The target is a bacterial DUF4252 domain-containing protein: MKRTLLIFLLLPFLSFCQTENKSFTFQGLNWGDTETKVKSTIEDLETASNGLTKTTVINNLNAELLLQVNNDALERISYTFTEQHGNENVYIEDLKKVKDLLTKRYGTPAVDELKWNNDLLKNDESRYGMAVSSGHLEYIATWSLPDTYIILNLASDQSKITHTLVYKSIKN

The starting design is a 64-residue minibinder: QEEEERRRKAEKYRKAARQFFYFFQRVEKRYNKNGGKSSEEDEREFNRSFKQFKKAEEEFKASQ

In silico complex, binder last:
């Protein structure tokens, strides 16, 4: 019986369900799922001090997946992108690729901004990657679903560029 | 007159979205510092602030 490929090819159906009416889902998980459910659903998770982690690839970008379960309820999922680039402007291209994917899935971001903490490099777009690594510039995009807040961010932490995607549960 | 109202609601929405993001950043910083835990007070304030933002969003979308 070869029904698995047909079910997999019905991804538009799964996207349709997510788009039209329902609770956020992530790889077969829902908010509030138990740690046991999370471990049985996502293969190769490892336990870390701050949650369940896995090295993975999303949108052709290397990332560390983190799932956080508190009081035995899944409440936060994040990717930390682990790409390393000699040209710091390439981190901005990575962010734009992820932003395009999320915009196609969730629509126009509610926030889509360049945040300048220091505008020294603002008039030199060729150095925006340096502006990010120096803490002068941050890229921010957000989306909201009825039960989920989604944040895509490119910034720095102690001169190290950090590129993250966060899904946070919203409790009514 | 309706176009002006749509612009006013759009500005209100964008301002609310930005304000909520900055509030989220402060809460997230505490969450991460506390090993992935939120206080009950932060959860209540976060959920209340999100409702206010969603109200502005709904008003904007209804005006399109």
């Amino acid at each position: 019986m070869k029904r698995t490929l047909l079910i997999f090819l019905l991804l538009p159906f799964l996207s349709f369900c997510q788009t039209e009416n329902k609770s956020f889902t992530f790889q077969g998980l829902n908010w509030g799922d138990t740690e046991t459910k999370v471990k049985s659903t996502i293969e190769d998770l490892e336990t870390a001090s701050n949650g369940l982690t896995k090295t993975t690839v999303i949108n052709n970008l290397n990332a560390e997946l983190l799932l956080q379960v508190n009081n035995d309820a899944l409440e936060r999922i994040s990717y930390t992108f682990t790409e390393q680039h000699g040209n710091e402007n390439v981190y901005i291209e990575d962010l734009k690729k992820v932003k395009d994917l999320l915009t196609k899935r969730y629509g126009t971001p509610a926030v889509d901004e360049l945040k300048w903490n220091n505008d020294l490099l603002k008039n030199d777009e060729s150095r925006y990657g340096m502006a990010v690594s120096s803490g002068h510039l941050e890229y921010i995009a957000t989306w909201s679903l009825p039960d989920t807040y989604i944040i895509l961010n490119l910034a720095s932490d102690q001169s190290k560029i950090t590129h993250t995607l966060v899904y946070k549960s919203i409790k009514n | 007159q309706e176009e002006e109202e749509r612009r006013r609601k759009a500005e209100k929405y964008r301002k609310a979205a930005r304000q909520f993001f900055y509030f989220f950043q402060r809460v997230e910083k505490r969450y991460n510092k506390n090993g992935g835990k939120s206080s009950e007070e932060d959860e209540r304030e976060f959920n209340r602030s999100f409702k206010q933002f969603k109200k502005a969003e709904e008003e904007f979308k209804a005006s399109q």

The site is a face of target strands and neighboring loops. Target I140, Y149, I151 and I170 offer nonpolar surface, alongside the charged E75, R76, E113 and K168. The binder lays two helices, joined by a loop, across this face. All structures and binding outcomes here are computational estimates, and none has been measured. Mutations are always in the binder, and each mutant is built on and compared with the working design, the best so far.

Mutant 1 changes Q to H at position 25 and N to D at position 32. Predicted binding after these mutations is much weaker. In the first helix, binder Q25 hydrogen-bonds to target E138, while N32 has no steady partner. The mutant cannot be placed reliably on the target, so neither mutation can be singled out.

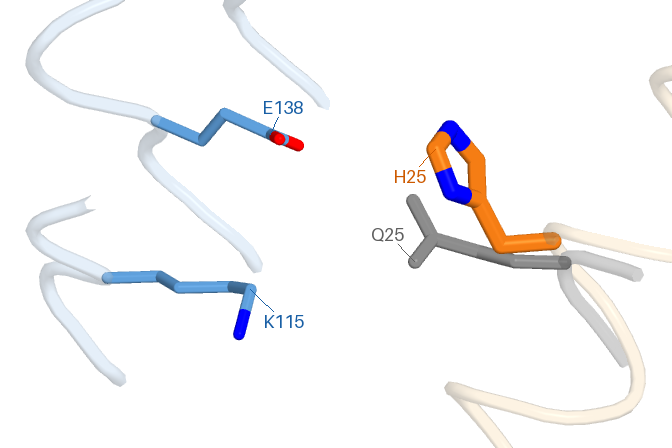
Q to H at position 25, with the old side chain in gray, the new one in orange, and target K115 and E138 in blue. Only one of the repeated predictions is pictured each time, with dashes for its possible hydrogen bonds; the description keeps to bonds found in a majority of the models.

Mutant 2 changes F to L at position 21. According to the prediction, this makes the binder better at holding the target. The phenylalanine, in the first helix, rests against target I140, T142 and I151. Leucine keeps these and adds V111 and Y149 as the pose shifts, although binder Y22 leaves target K115 and binder Y31 loses its hydrogen bond to target E75. A smaller nonpolar side chain may let this version of the helix settle differently on the strands. This becomes the working design.

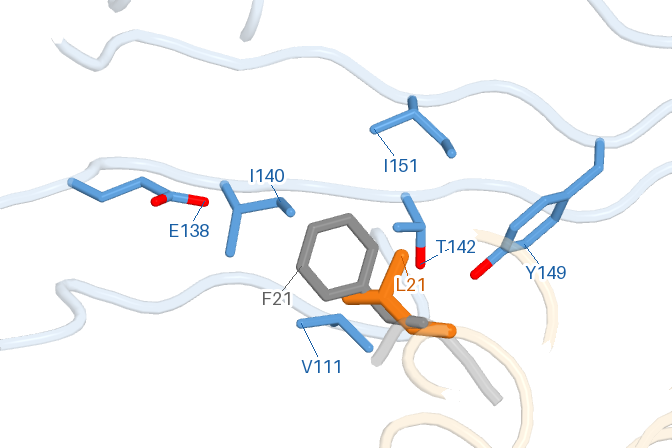
F to L at position 21, with target V111, I140, T142, Y149 and I151.

Mutant 3 changes F to K at position 24 and F to W at position 50. The binder ends up binding far worse in the model, with no dependable pose. Binder F24 had covered target Y149, I151 and K168, and binder F50, in the second helix, had met target I170. Lysine would put a charge on nonpolar surface beside another lysine, and tryptophan may be too bulky. Either could be responsible.

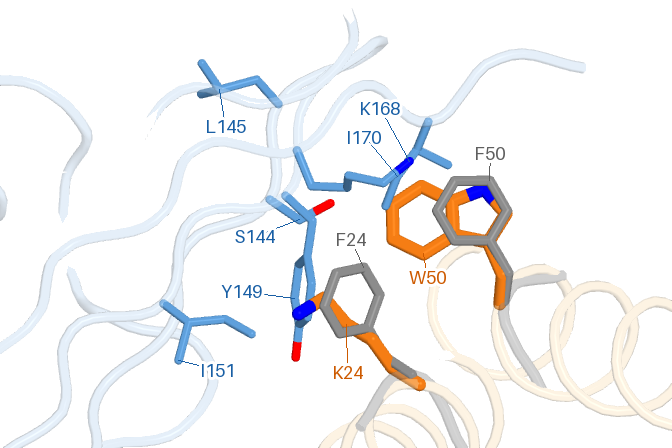
F to K at position 24 and F to W at position 50, laid onto the working design's pose, with target Y149, I151, K168 and I170.

Mutant 4 changes R to K at position 14, F to W at position 24 and E to D at position 28. The computed effect on binding, judged against the working design, is an improvement. Tryptophan keeps the phenylalanine's partners and extends to target R76 and V166. Binder D28 preserves the salt bridge to target R76, and position 14 has no lasting contact before or after. The pose shifts, with binder Y31 regaining target E75 and binder L21 giving up target T142, Y149 and I151. The broader ring is a plausible contributor, but it is not tested alone. All three mutations carry forward.

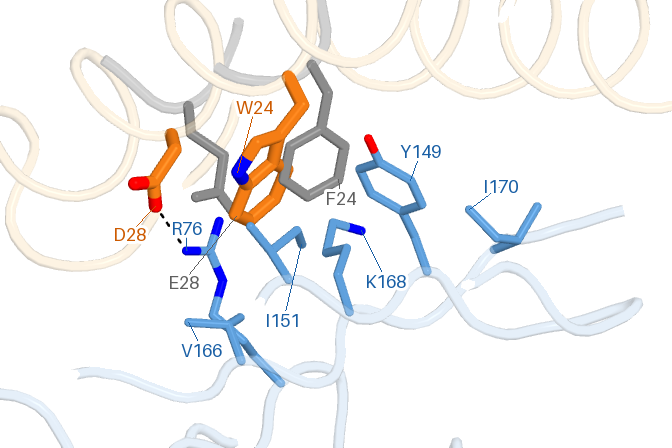
F to W at position 24 and E to D at position 28, with target R76, Y149, I151, V166 and K168.

Mutant 5 is logged as K to L at position 37. Predicted affinity for the target: worsened. Both side chains only graze target N70 from the binder's loop. Elsewhere, binder W24 leaves target R76, binder Y31 loses a hydrogen bond to target N70, and binder E43 approaches the like-charged target E75. The cost seems to be indirect.

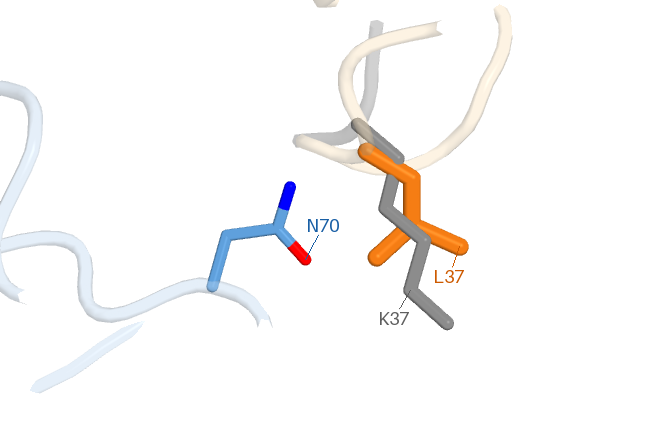
K to L at position 37, with target N70.

Mutant 6 changes L to E at position 21, Y to R at position 31 and G to A at position 36. Modelled binding afterward is much weaker. In the working design, L21 lies against target V111 and I140, Y31 engages target Q68, N70, E75 and R76, and the G36 backbone hydrogen-bonds to target N70. No trustworthy placement emerges for the mutant. A buried acid, a lost ring and a less flexible loop are all possible causes.

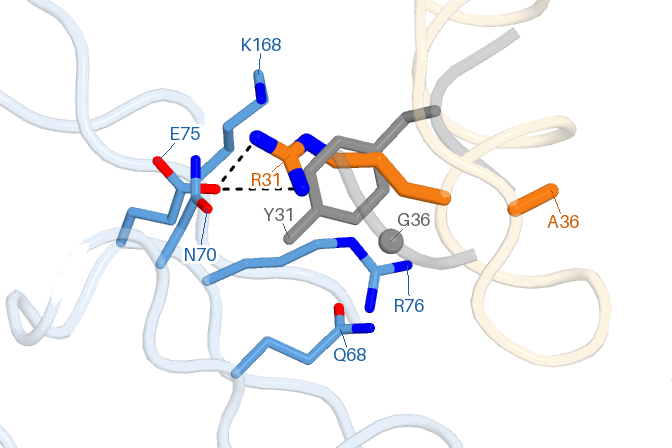
Y to R at position 31 and G to A at position 36, with target Q68, N70, E75 and R76.

Mutant 7 changes Q to M at position 25, G to T at position 36 and F to M at position 50. The prediction makes this binder far worse at holding the target. Position 25 gives up a glancing touch on target I140, and threonine loses the backbone bond to target N70. Binder M50 keeps target I170 but no longer covers S144 and Y149. Glycine may permit a loop shape that threonine resists, and methionine lacks a ring's broad face, though these effects cannot be separated.

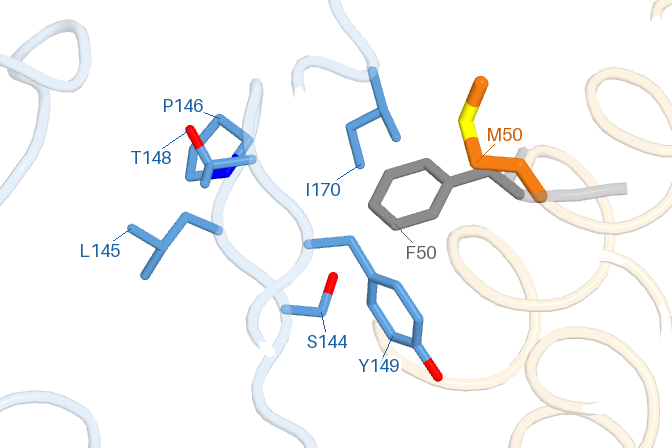
F to M at position 50, with target S144, Y149 and I170.

Mutant 8 changes F to V at positions 20 and 46 and K to F at position 54. The binder is expected to end up binding worse. Binder V20 still reaches target Y149, but V46 only brushes target K168, where the ring had covered K168 and I170. Position 54 trades a hydrogen bond to target S144 for packing against S144, L145 and I170. That added packing apparently fails to offset the losses.

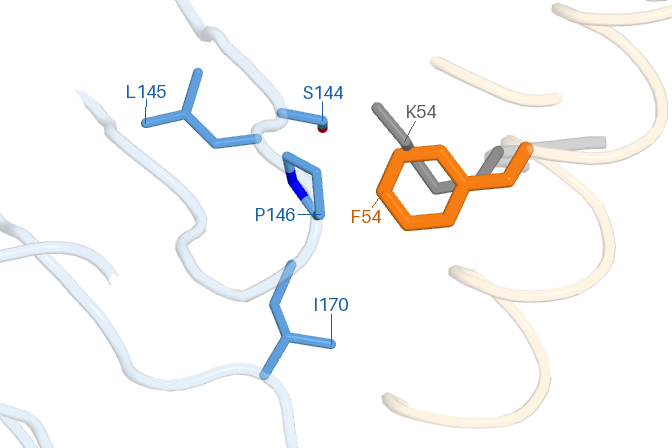
K to F at position 54, with target S144, L145, P146 and I170.

Mutant 9 changes Y to R at position 31 and F to Y at position 50. Against the working design, the predicted effect on binding is a large reduction. Arginine loses the packing and hydrogen bonds of binder Y31 and sits near target K168, where repulsion is likely. Binder Y50 retains target I170 but loses S144 and Y149, perhaps because its hydroxyl is hard to accommodate. Both mutations may contribute.

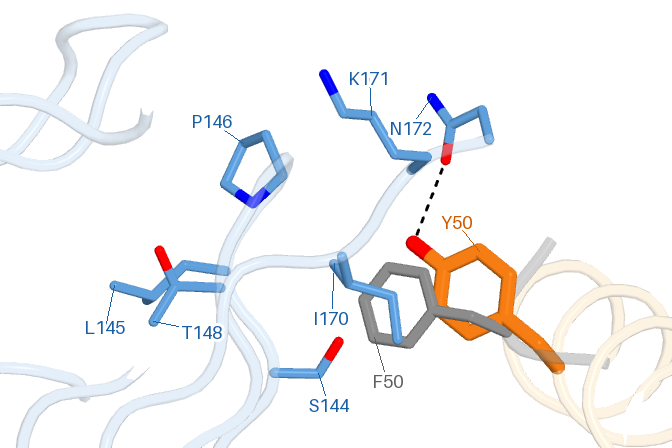
F to Y at position 50, with target S144, P146, T148 and I170.

Mutant 10 is logged as L to F at position 21 and E to L at position 57. Computed affinity for the target: greatly worsened. Phenylalanine keeps target I140 and exchanges V111 for T142 and I151. Late in the second helix, binder E57 had hydrogen-bonded to target S144. Leucine's side chain cannot make that bond and finds no steady partner. This pair alone does not show which mutation matters.

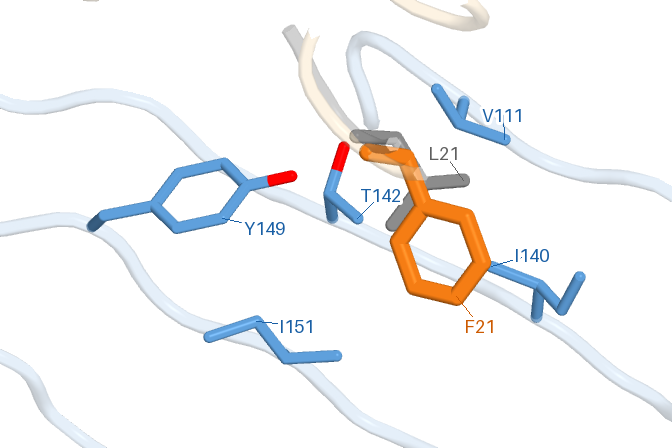
L to F at position 21, with target V111, I140, T142 and I151.

Mutant 11 changes F to V at position 20, W to Q at position 24 and N to Y at position 47. Binding after these is predicted to be much weaker. Binder V20 stays on target Y149. Glutamine keeps target Y149, I151 and K168, even hydrogen-bonding to the last, but loses R76 and V166. Binder Y47 keeps the asparagine's bond to the target K171 backbone and adds one to the S169 backbone. New hydrogen bonds may be poor compensation for a large aromatic surface, although no mutation is isolated.

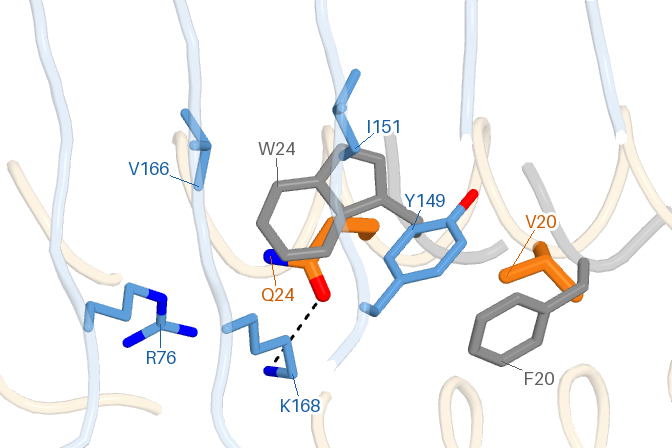
W to Q at position 24 and F to V at position 20, with target R76, Y149, I151, V166 and K168.

Mutant 12 changes only L to F at position 21. According to the prediction, the binder is about as good at holding the target as before. The ring again trades target V111 for T142 and I151, while binder W24 loses target R76 and K168. Leucine stays, but its earlier advantage seems to depend on the surrounding sequence. This result also points to E to L at position 57 as the damaging mutation in mutant 10, at least alongside F21.

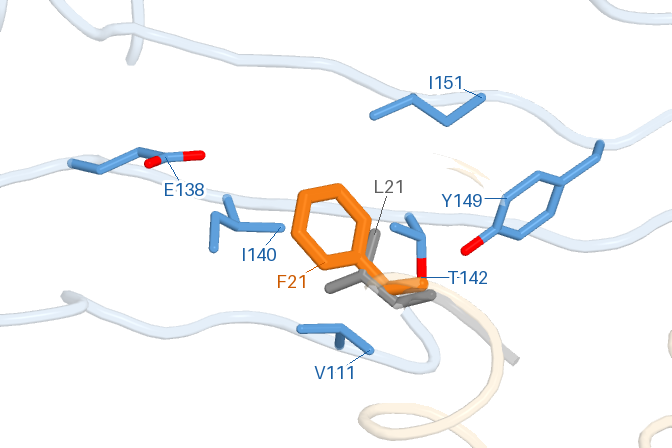
L to F at position 21, with target V111, E138, I140, T142 and I151.

Mutant 13 changes Y to F at position 31, K to E at position 37 and E to P at position 43. In the model, the binder ends up binding far worse. Phenylalanine still lies against target E75 and R76 but has no hydroxyl for bonding to N70 and E75. Position 37 continues to skim target N70. Proline removes the salt bridge to target K168 and may distort the second helix. Each mutation's share is unknown.

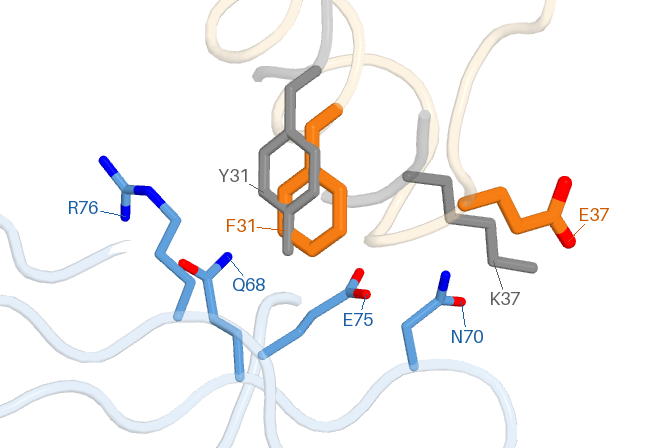
Y to F at position 31 and K to E at position 37, with target Q68, N70, E75 and R76.

Mutant 14 changes F to L at position 20 and N to S at position 47. Judged against the working design, the effect on predicted binding is an improvement. Leucine keeps target Y149, and serine keeps the bond to the target K171 backbone while shedding the packing there. Binder F46 gains target Y149 and binder F50 gains target T148, so smaller neighbors may give these rings room. Binder E57 loses its bond to target S144, which suggests that this bond alone does not explain mutant 10. Both mutations carry forward.

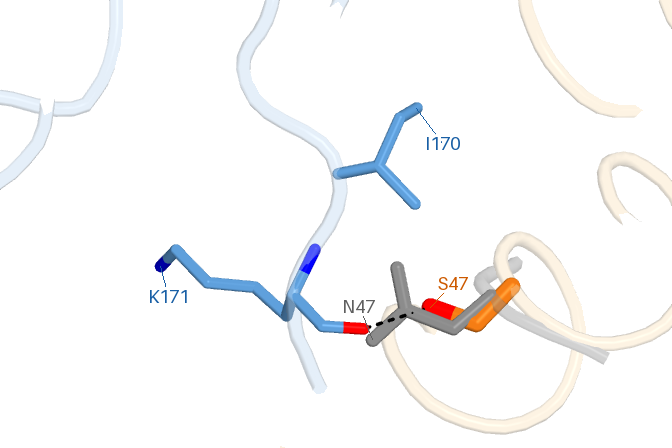
N to S at position 47, with target I170 and K171.

Mutant 15 is logged as S to P at position 38. Expected affinity for the target: worsened. This loop residue shifts from brushing target R76 to brushing E75. Further away, binder A17, W24 and Y31 lose contacts with target A110, R76 and N70, respectively. Proline's rigid backbone may change how the loop positions the first helix.

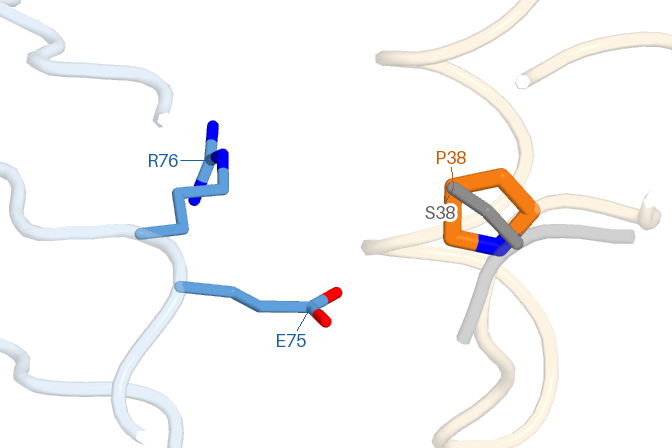
S to P at position 38, with target E75 and R76.

Mutant 16 changes S to P at position 38, K to R at position 51 and K to Y at position 54. Computed binding afterward is much weaker. Proline has no steady partner, and the losses at binder A17, W24 and Y31 recur. Arginine gains only a faint touch on target K171 and N172. Tyrosine swaps the bond to target S144 for packing against L145 and P146. Proline probably accounts for part of the drop, but the contacts do not clearly explain the rest.

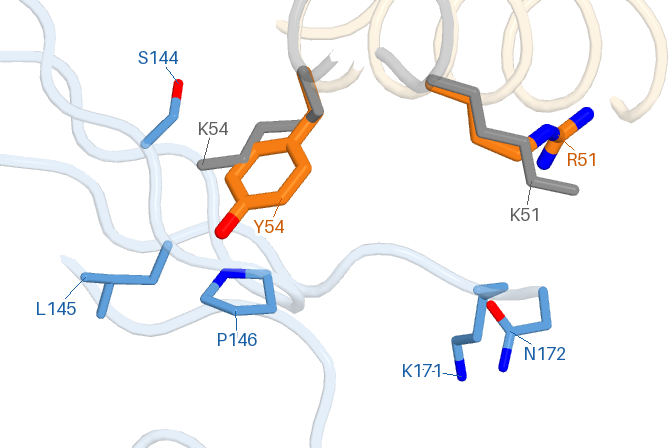
K to Y at position 54 and K to R at position 51, with target S144, L145, P146, K171 and N172.

Mutant 17 changes Y to A at position 22, Q to R at position 25 and K to Y at position 54. By the prediction, the binder is essentially no better or worse at holding the target. Position 22 has no stable contact either way. Arginine replaces a light touch on target I140 with a salt bridge to E138, but comes near the positive K115. Tyrosine trades its predecessor's hydrogen bond for packing against target S144, L145 and P146. Gains and costs may cancel, and the working design stays.

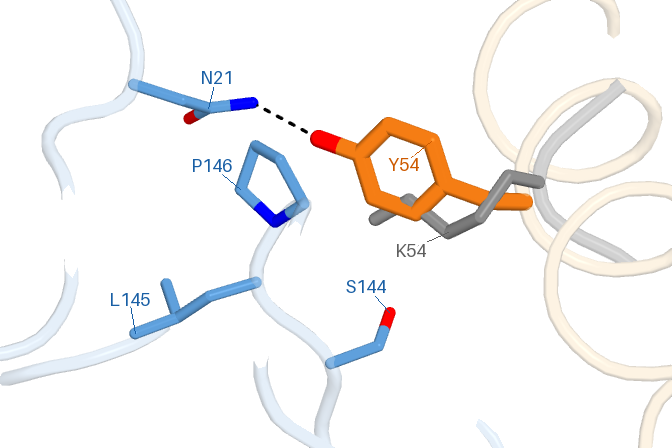
K to Y at position 54, with target S144, L145 and P146.

The best design overall is mutant 14: QEEEERRRKAEKYKKAARQLLYFWQRVDKRYNKNGGKSSEEDEREFSRSFKQFKKAEEEFKASQ

It carries R to K at position 14, F to L at positions 20 and 21, F to W at position 24, E to D at position 28 and N to S at position 47. Its predicted binding is far better than the starting design's, and its interface is modelled with confidence.

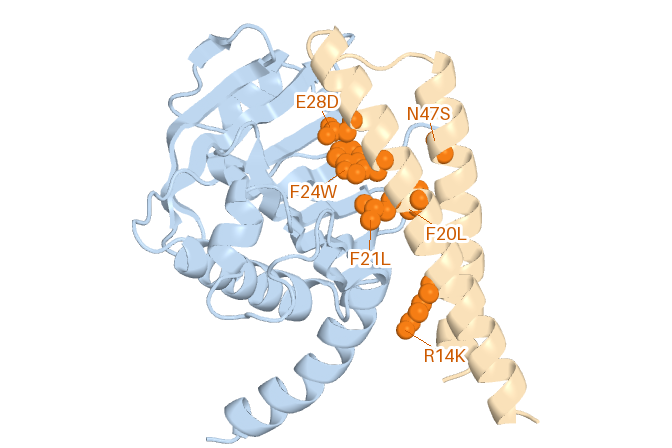
The final complex, with the target in pale blue, the binder in pale orange, and side chains that differ from the start as orange spheres.

For this target, the predictions favor a nonpolar core with polar anchors around it. On the binder's first helix, that means a broad aromatic at position 24 over target Y149, I151, V166 and K168, with nonpolar side chains at 20 and 21. Leucine serves at both, though phenylalanine can match it at 21. On the second helix, phenylalanines at 46 and 50 cover target Y149 and I170. Around the edge, the favored design has an acid at 28 for target R76, tyrosine at 31 for target N70 and E75, glycine at 36 for target N70, an acid at 43 for target K168, and a small polar residue at 47 for the target K171 backbone.

The predictions disfavor leucine at 37 and proline at 38 in the binder's loop, although both positions hardly meet the target, and they disfavor leucine in place of glutamate at 57. With less certainty, because these mutations come in combinations, they also argue against charges at 21 or 24, glutamine at 24, a small side chain at 46, proline at 43, and replacing binder Y31, G36 or F50.